# Designing a nanobody against elongation factor 1-beta

The starting design was a nanobody (VHH) of 121 residues, modelled against the strands of elongation factor 1-beta from Thermoprotei. The target sequence may represent a single domain of that protein.

Target sequence: MADVVAIVKIYPSEDVSDMESLILRISESLPNTYRIIANETIEIAYGYKALLLHIRFPENTEGGTEELESKILSVTGVSSVEIEAVSRVL

Starting nanobody: EVQLVESGGGLVQPGGSLRLSCAASGFTSIRYYIIGWVRRAPGKGEELVAYIIPRVGYTDYADSVKGRFTISADISKNTAYLQMNSLRVEDTAVYYCAKFDFGPEPTEPHWGQGTLVTVSS

The predicted pose of the binder on its target:
Amino acid sequence: MADVVAIVKIYPSEDVSDMESLILRISESLPNTYRIIANETIEIAYGYKALLLHIRFPENTEGGTEELESKILSVTGVSSVEIEAVSRVL
Amino acid sequence: EVQLVESGGGLVQPGGSLRLSCAASGFTSIRYYIIGWVRRAPGKGEELVAYIIPRVGYTDYADSVKGRFTISADISKNTAYLQMNSLRVEDTAVYYCAKFDFGPEPTEPHWGQGTLVTVSS
């Protein structure tokens, strides 16, 4: 069964000062079929950084990325979530 | 036009080593993709042996090869490698390099032509 790797862009709320704490909260919100395999921060405006996560999960996940987006959006400190790109890994 | 050219296959005795190379040509760096090695043995389906995400350095392996095979990438040479150690007869297969594209939805990978690895006494 094939997996997907999604590149997920997360816009933190203004009061987030610790990206590692945010990543941990996101990891805790996700069912164990999702694995965060890498993270990056990117500057999207002066003094404002977004979090970029690489998340691996089964291709046959119901609704594709819908559950992933919903779970991450519900995390304290997340203002919005975008799926930048996906890739299938056999 | 992106092309993947595998090399390094051949005949080797059990316990031996081979290093496979996958040279990518075209206009795009392997940095932006997932690069994997897939093998097909006679009468068997495809097995994803290893893959790497060069941008972030993430690697993963099939259980059948963990500890024996190492995937790596040299972005400056636009080339991925599979170091195969402690080879066994059951590793005999055609090995294909595969490029998995990131995009708005999953698509079929781009495949190389394959390189034959034969492990035999």

Every structure and binding outcome here was computed, and nothing was measured. Numbering runs sequentially along each chain, without an antibody scheme.

The binder's CDR3 loop lay along the target strand from Ala85 to Arg88, with binder Phe102 also reaching target Val5 and Ile7. CDR2 covered a more polar area, where binder Arg55 and Asp60 formed salt bridges with target Glu40 and Arg56, respectively. Ile34 of CDR1 met target Val5, and framework residues Val38 and Leu48 rested against target Leu90. Each new design was made from the best one so far, the incumbent, and compared with it.

## 1. I53W

The CDR2 mutation I53W was predicted to diminish binding sharply. Binder Ile53 had only grazed target Val5 and Ile37, and with tryptophan the nanobody could not be placed reliably. A light contact need not mean spare room, and the large indole ring may not have fitted.

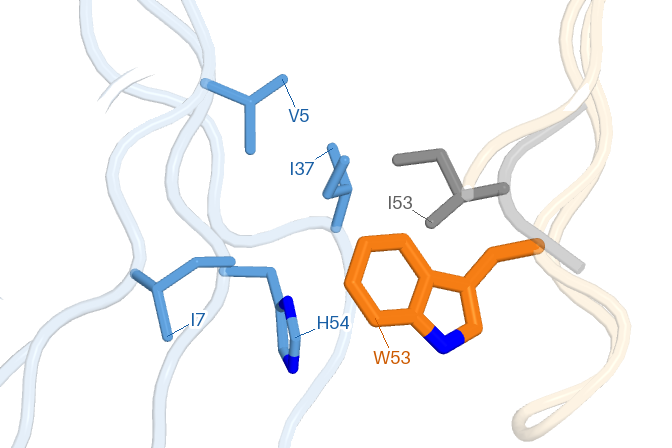
I53W is shown near target Val5, Ile7, Ile37 and His54, with the old side chain gray, the new one orange and target residues blue. Each close-up shows one of several predicted models, with close polar atoms joined by dashes; the text counts only contacts that most of the models share.

## 2. D101L

With D101L in CDR3, the design scored far below the incumbent. Binder Asp101 had made a backbone hydrogen bond to target Ser87, whereas the leucine variant found no dependable binding arrangement. Leucine has the same backbone groups, so that bond alone does not explain the loss.

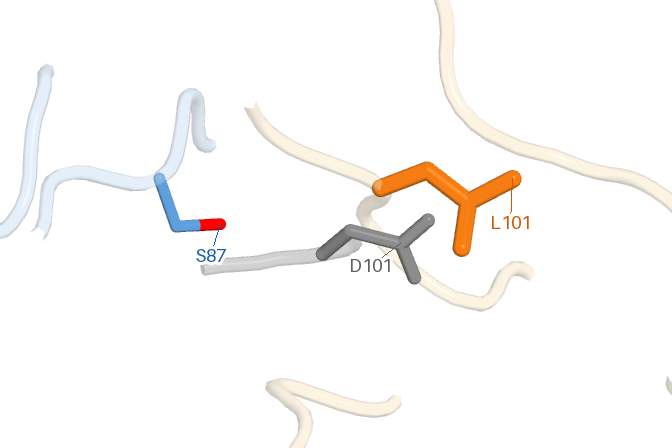
D101L appears beside target Ser87, with the variant laid onto the earlier design's pose.

## 3. Y51W

Y51W in CDR2 gave a large predicted gain and was carried forward. Binder Tyr51 had hydrogen-bonded to target Arg56 and leaned on Val89. Tryptophan gave up the hydrogen bond and lay against target Val5, Arg56 and Val89. Valines and the long stem of arginine offer nonpolar surface, which may suit a ring without a hydroxyl.

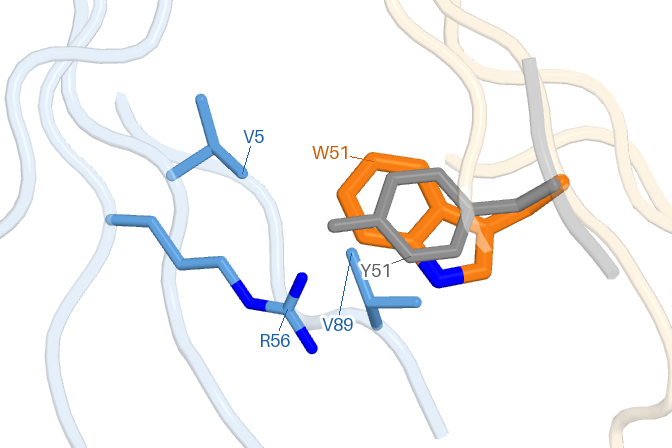
Y51W is shown with target Val5, Arg56 and Val89.

## 4. F102M

The CDR3 mutation F102M made a much poorer predicted binder. Binder Phe102 had spanned target Val5, Ile7, Ala85, Val86 and Ser87. Methionine no longer reached Val5, and binder Ile53 also lost its packing against target His54. A flexible chain probably covered this patch less well than a flat ring, although both are hydrophobic.

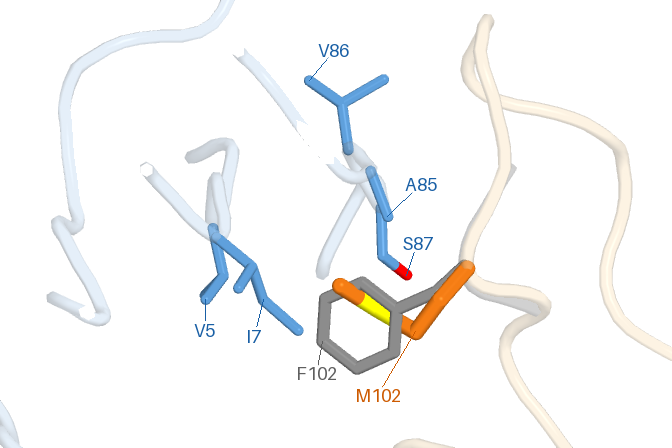
F102M is drawn among target Val5, Ile7, Ala85, Val86 and Ser87.

## 5. G103L

G103L, at the next CDR3 position, scored below the incumbent. Glycine and leucine both made a main-chain hydrogen bond with the backbone of target Val86, so the contacts left the loss unexplained. The loop may have favored a conformation that glycine adopts more easily.

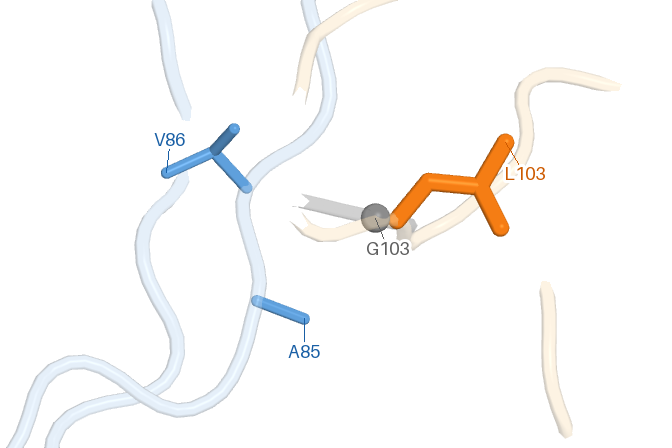
G103L appears next to target Ala85 and Val86.

## 6. Y58Q and G103M

Combining Y58Q in CDR2 with G103M brought a large predicted loss. In the incumbent, binder Tyr58 had hydrogen-bonded to target Arg35 and Arg56 while resting on Ile37, and binder Gly103 had paired with the backbone of target Val86. The variant's placement was uncertain. Removing the ring, enlarging the glycine or both could have been responsible.

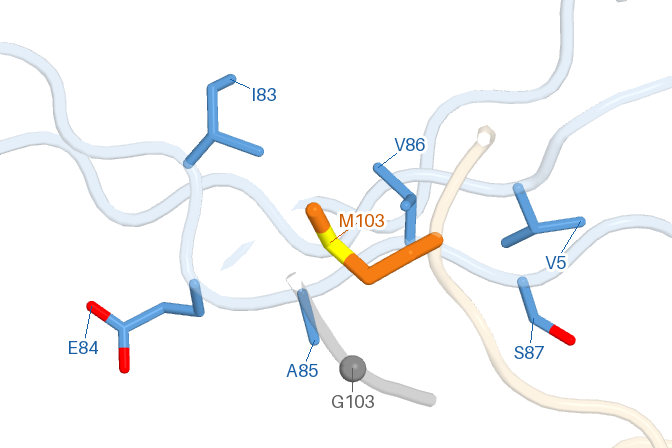
G103M is shown near target Val5 and Ile83 through Ser87, with the variant superimposed on the earlier pose.

## 7. I34T and R55K

I34T in CDR1 and R55K in CDR2 were together predicted to diminish binding greatly. Binder Ile34 had contacted target Val5 and Val89, and binder Arg55 had formed a salt bridge with target Glu40. No trustworthy complex emerged for the variant. Threonine adds polarity, and lysine keeps the charge but lacks arginine's forked tip, so either change could have mattered.

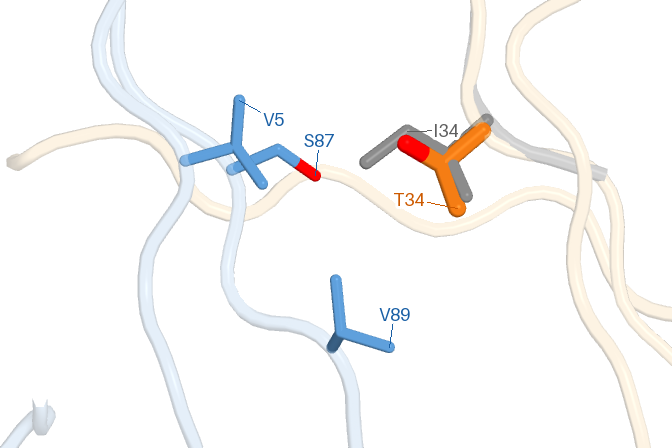
I34T is overlaid on the earlier pose beside target Val5, Ser87 and Val89.

## 8. F100G

F100G in CDR3 was predicted to boost binding, and it joined Y51W in the incumbent. Binder Phe100 had pressed against target Val89, while glycine only brushed target Ser87 and Leu90. Elsewhere, binder Ile34 gained packing against target Ser87 and Leu90, as did binder Ile53 against target Val5. The bulky ring may have been holding other binder residues away from the surface.

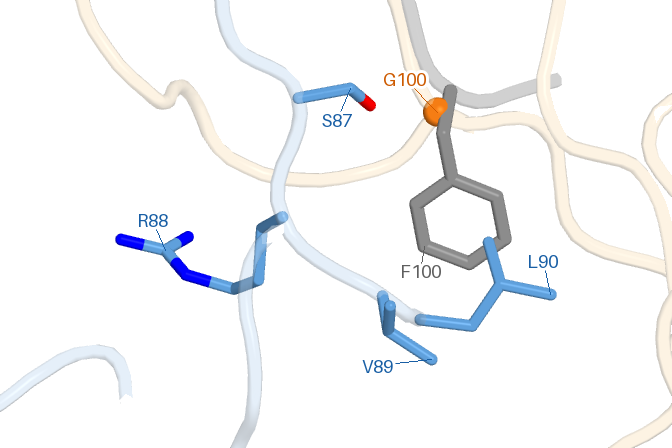
F100G is shown along target Ser87, Arg88, Val89 and Leu90.

## 9. Y58D

The Y58D design scored far below the new incumbent. Binder Tyr58 had covered target Ile37 and hydrogen-bonded to Arg56, and with aspartate the complex was no longer modelled with confidence. A negative charge near arginine can look attractive, but this short side chain probably supplied neither the reach nor the packing surface of tyrosine.

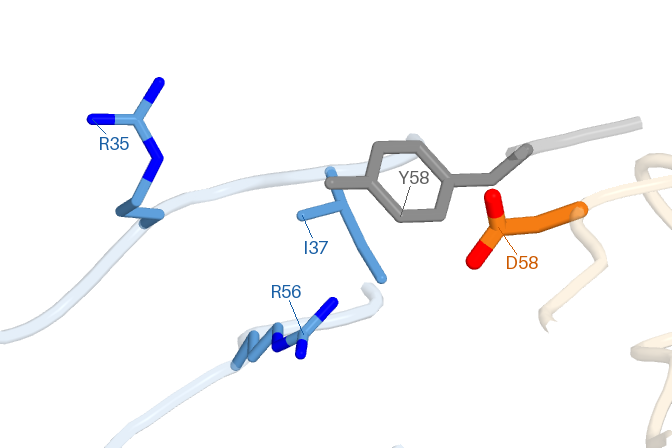
Y58D appears with target Arg35, Ile37 and Arg56.

## 10. W51Y and F102M

The reversion W51Y, paired with F102M, produced a poorer predicted binder. Binder Tyr51 recovered its hydrogen bond to target Arg56, while binder Tyr58 lost its own. Neither mutated residue packed against target Val5, Met102 also missed target Val86, and binder Ile53 lost its packing with target Val5 and His54. The result agreed with the earlier single mutations, though the share of each was not separated here.

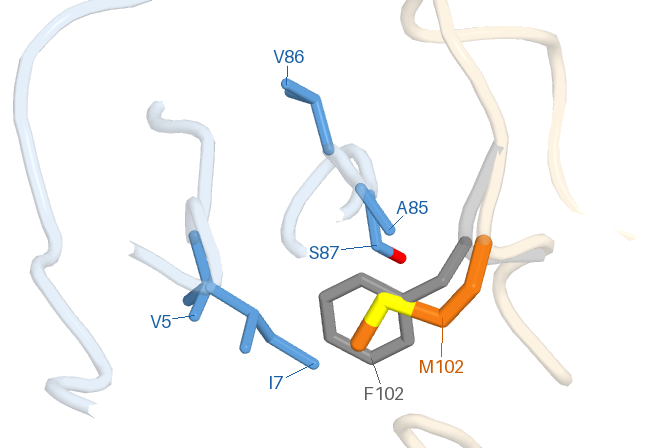
F102M is shown facing target Val5, Ile7 and Ala85 through Ser87.

## 11. I34Y

I34Y led to a predicted loss. Binder Ile34 had nestled against target Val5, Ser87, Val89 and Leu90. Tyrosine kept Ser87 and Val89 and added a hydrogen bond to the backbone of target Arg88, while binder Tyr32 gained contacts with target Ile7 and Glu40. However, packing disappeared between binder Trp51 and target Arg56, and between binder Ile53 and target Val5 and His54. The new interactions apparently did not repay the disturbed packing.

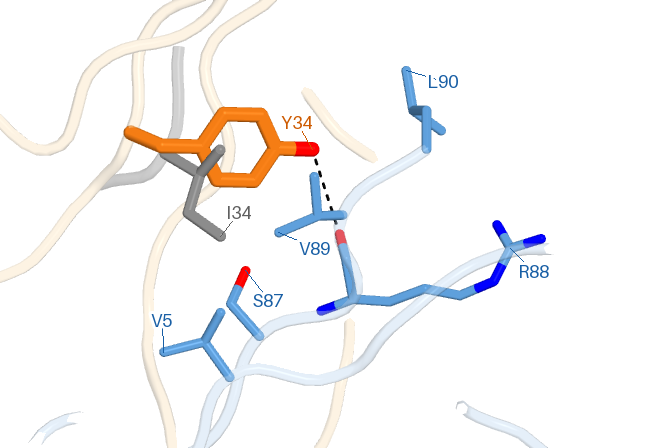
I34Y is drawn with target Val5 and Ser87 through Leu90.

## 12. W51F

W51F scored about level with the incumbent, so tryptophan stayed. Binder Phe51 still lay against target Arg56 and Val89 but did not reach Val5. This suggests that the Val5 contact was not the main source of the gain from Y51W. What tryptophan and phenylalanine share is an aromatic face without tyrosine's hydroxyl.

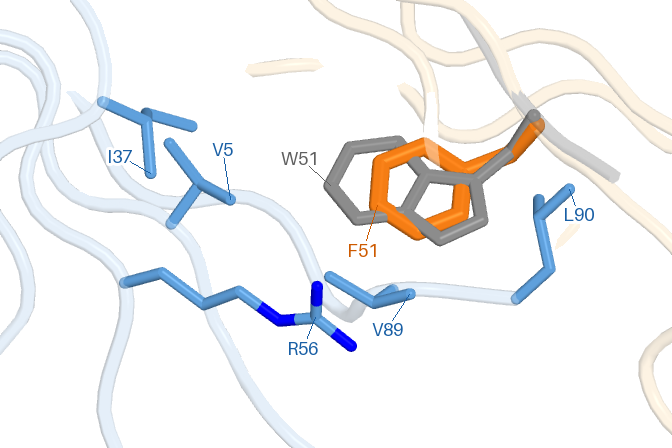
W51F appears among target Val5, Ile37, Arg56, Val89 and Leu90.

## 13. E108Q

The CDR3 mutation E108Q left predicted binding essentially unchanged and was not kept. Binder Glu108 had formed a salt bridge with target Arg88, which neutral glutamine scarcely contacted. The bridge seemed to contribute little, perhaps because pairing charges also costs them favorable interactions with water.

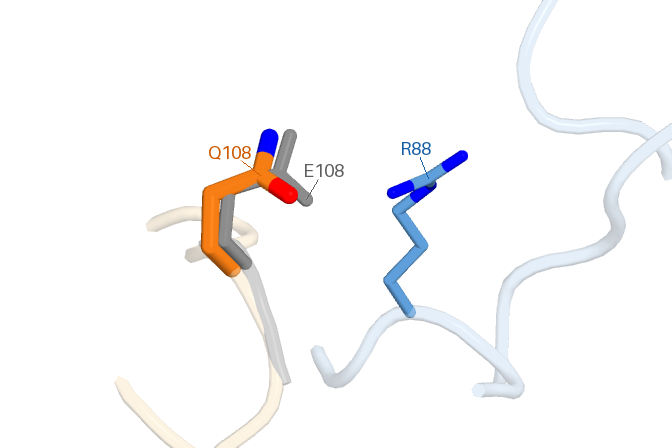
E108Q is shown opposite target Arg88.

## 14. Y58N

Y58N caused a large predicted loss. Binder Tyr58 had engaged target Ile37 and Arg56, and the asparagine variant could not be positioned convincingly. Since a neutral residue fared as badly as aspartate, charge alone was an unlikely explanation. The missing ring and its far-reaching hydroxyl fit all the substitutions at this position better.

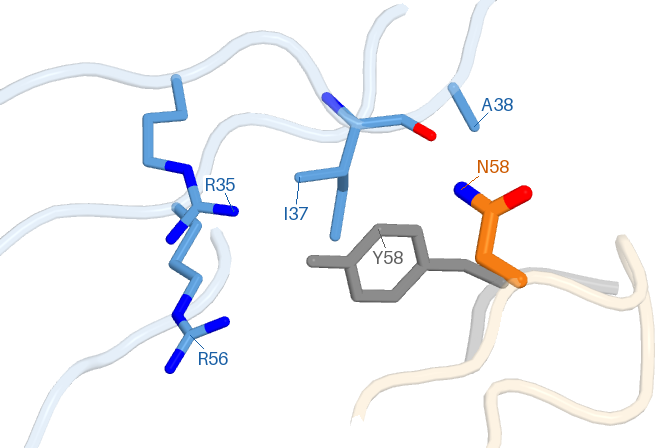
Y58N is laid onto the earlier pose near target Arg35, Ile37, Ala38 and Arg56.

## 15. D101G and P106E

The CDR3 pair D101G and P106E scored below the incumbent. Binder Gly101 retained the backbone hydrogen bond to target Ser87, but Glu106 made no lasting contact where proline had rested on target Val86 and Arg88. Binder Gly103 lost its backbone bond to target Val86, and binder Ile34 and Ile53 lost some packing, although binder Tyr32 gained contacts. Adding a glycine and removing a proline could each have loosened the loop.

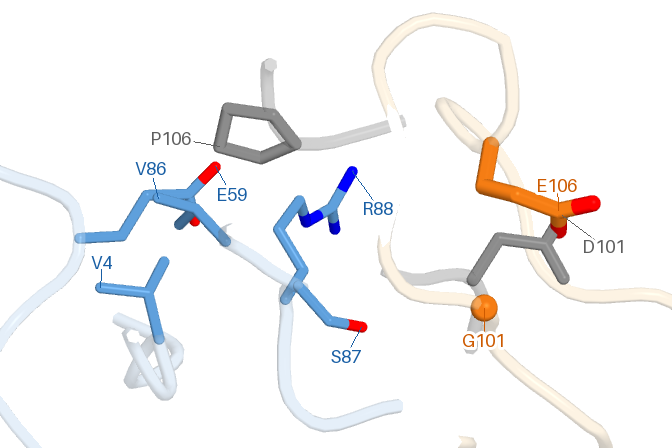
D101G and P106E are shown with target Val4, Glu59, Val86, Ser87 and Arg88.

## 16. I30V and G100T

I30V in CDR1 together with G100T made a better predicted binder, and both mutations entered the incumbent. Binder residue 30 had no persistent target contact before or after. Where glycine had hardly met the target, binder Thr100 hydrogen-bonded to target Ser87 and the backbone of Arg88 and packed against Leu90.

Binder Tyr32 also engaged target Ile7 and Glu40, while binder Ile34 and Ile53 gave up some packing. The contacts make the small, polar threonine a plausible source of the gain, but neither mutation was tested alone.

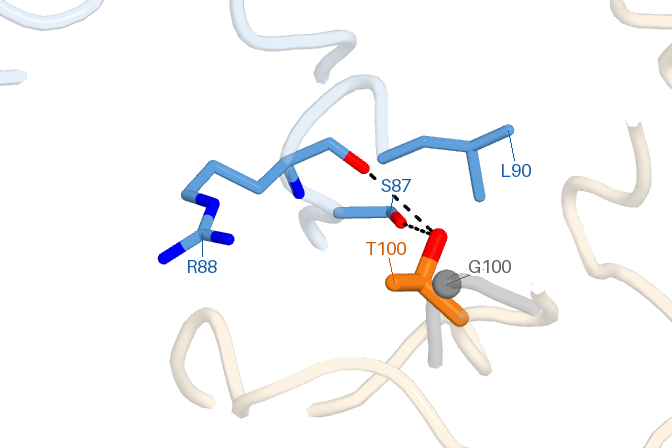
G100T appears beside target Ser87, Arg88 and Leu90.

## 17. P104F and P106L

Replacing two CDR3 prolines through P104F and P106L was predicted to diminish binding severely. Binder Pro104 had skimmed target Val86, and Pro106 had sat against target Val86 and Arg88. In the variant the pose shifted, Phe104 found no consistent partner, and Leu106 merely grazed target Ser87. Proline restricts the backbone, so one or both may have held the loop in shape.

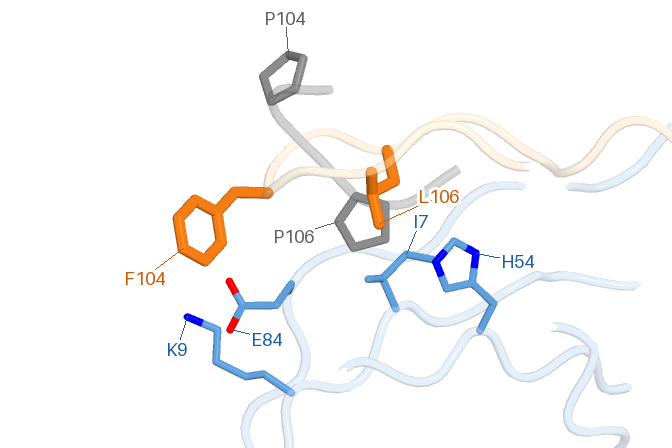
P104F and P106L are shown with target Ile7, Lys9, His54 and Glu84, with the old binder laid onto the new pose.

## 18. A98V and F102V

With A98V and F102V in CDR3, the design fell far below the incumbent. Binder residue 98 contacted target Leu90 as either alanine or valine. Binder Val102 kept target Ile7, Ala85 and Ser87 but lost Val5 and Val86. Binder Thr100 also lost its hydrogen bonds, and binder Tyr32 its packing against target Glu40. Valine was probably too short to replace the ring, though crowding at position 98 could have contributed.

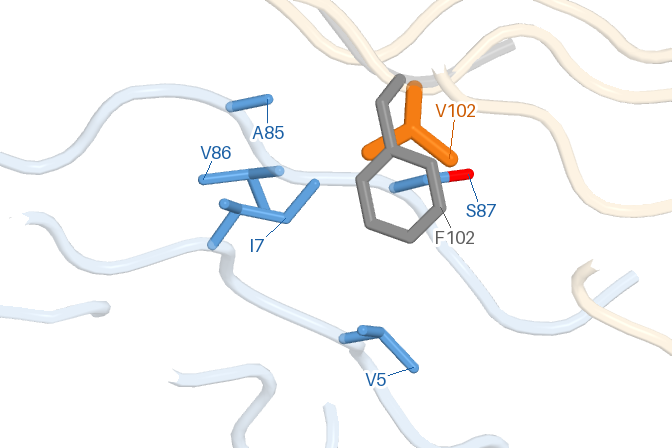
F102V is drawn against target Val5, Ile7 and Ala85 through Ser87.

## 19. F102T and P104Y

F102T with P104Y yielded a much poorer predicted binder. Binder Thr102 lost target Val5 and Ile7 and only brushed Ala85 through Ser87. Binder Tyr104, like the proline before it, made only glancing contact, here with target Glu84 and Val86. Binder Thr100 lost its hydrogen bond to target Ser87, while binder Ile34 and Ile53 regained some packing. The loss was consistent with a need for the ring at position 102, although the proline change may also have mattered.

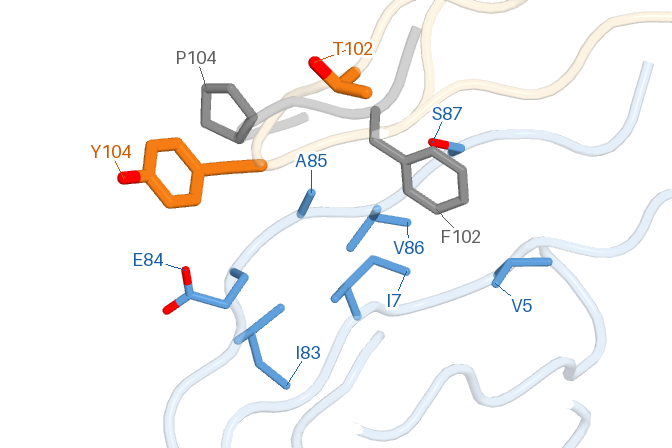
F102T and P104Y appear with target Val5, Ile7 and Ile83 through Ser87.

## The final design

Design 16 was the best overall. It carried I30V, Y51W and F100T relative to the starting nanobody, scored far above it and had a confidently predicted interface.

Final sequence: EVQLVESGGGLVQPGGSLRLSCAASGFTSVRYYIIGWVRRAPGKGEELVAWIIPRVGYTDYADSVKGRFTISADISKNTAYLQMNSLRVEDTAVYYCAKTDFGPEPTEPHWGQGTLVTVSS

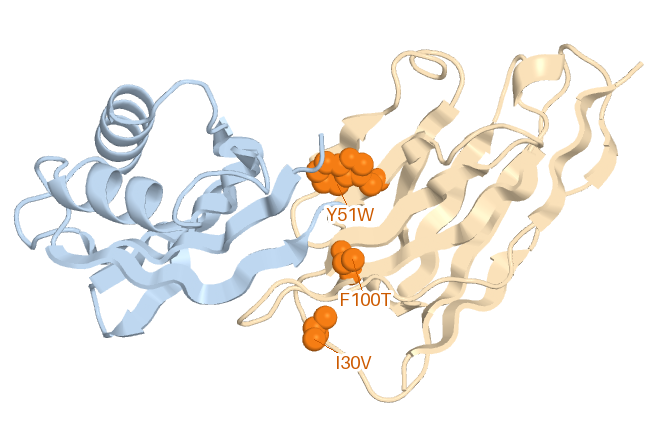
The whole final complex is shown with the target pale blue, the binder pale orange and the side chains that differ from the start as orange spheres.

## What this target wants from a binder

The predictions favor a CDR3 that lies closely along the target strand from Ala85 to Arg88. Binder position 102 is best served by phenylalanine, whose ring bridges that strand and target Val5 and Ile7. Glycine is preferred at 103, where the backbone pairs with target Val86. Position 100 favors a small residue: glycine beat phenylalanine, and the best design used threonine to hydrogen-bond with target Ser87 and Arg88.

In CDR2, the predictions favor aromatic rings around target Arg56, with tryptophan or phenylalanine at binder position 51 and tyrosine at 58, which also covers target Ile37. In CDR1, isoleucine at 34 suits the nonpolar target residues Val89 and Leu90. The salt bridge from binder Glu108 appears dispensable.

The models argue against tryptophan at binder position 53, tyrosine at 34, leucine at 101 or 103, short polar residues at 58 and removal of the ring at 102. Binder Pro104, Pro106 and Arg55 are safest retained, though they were changed only in paired mutations. Overall, predicted binding was best when aromatic rings covered the target's strands and small residues left room for the loop to settle against them.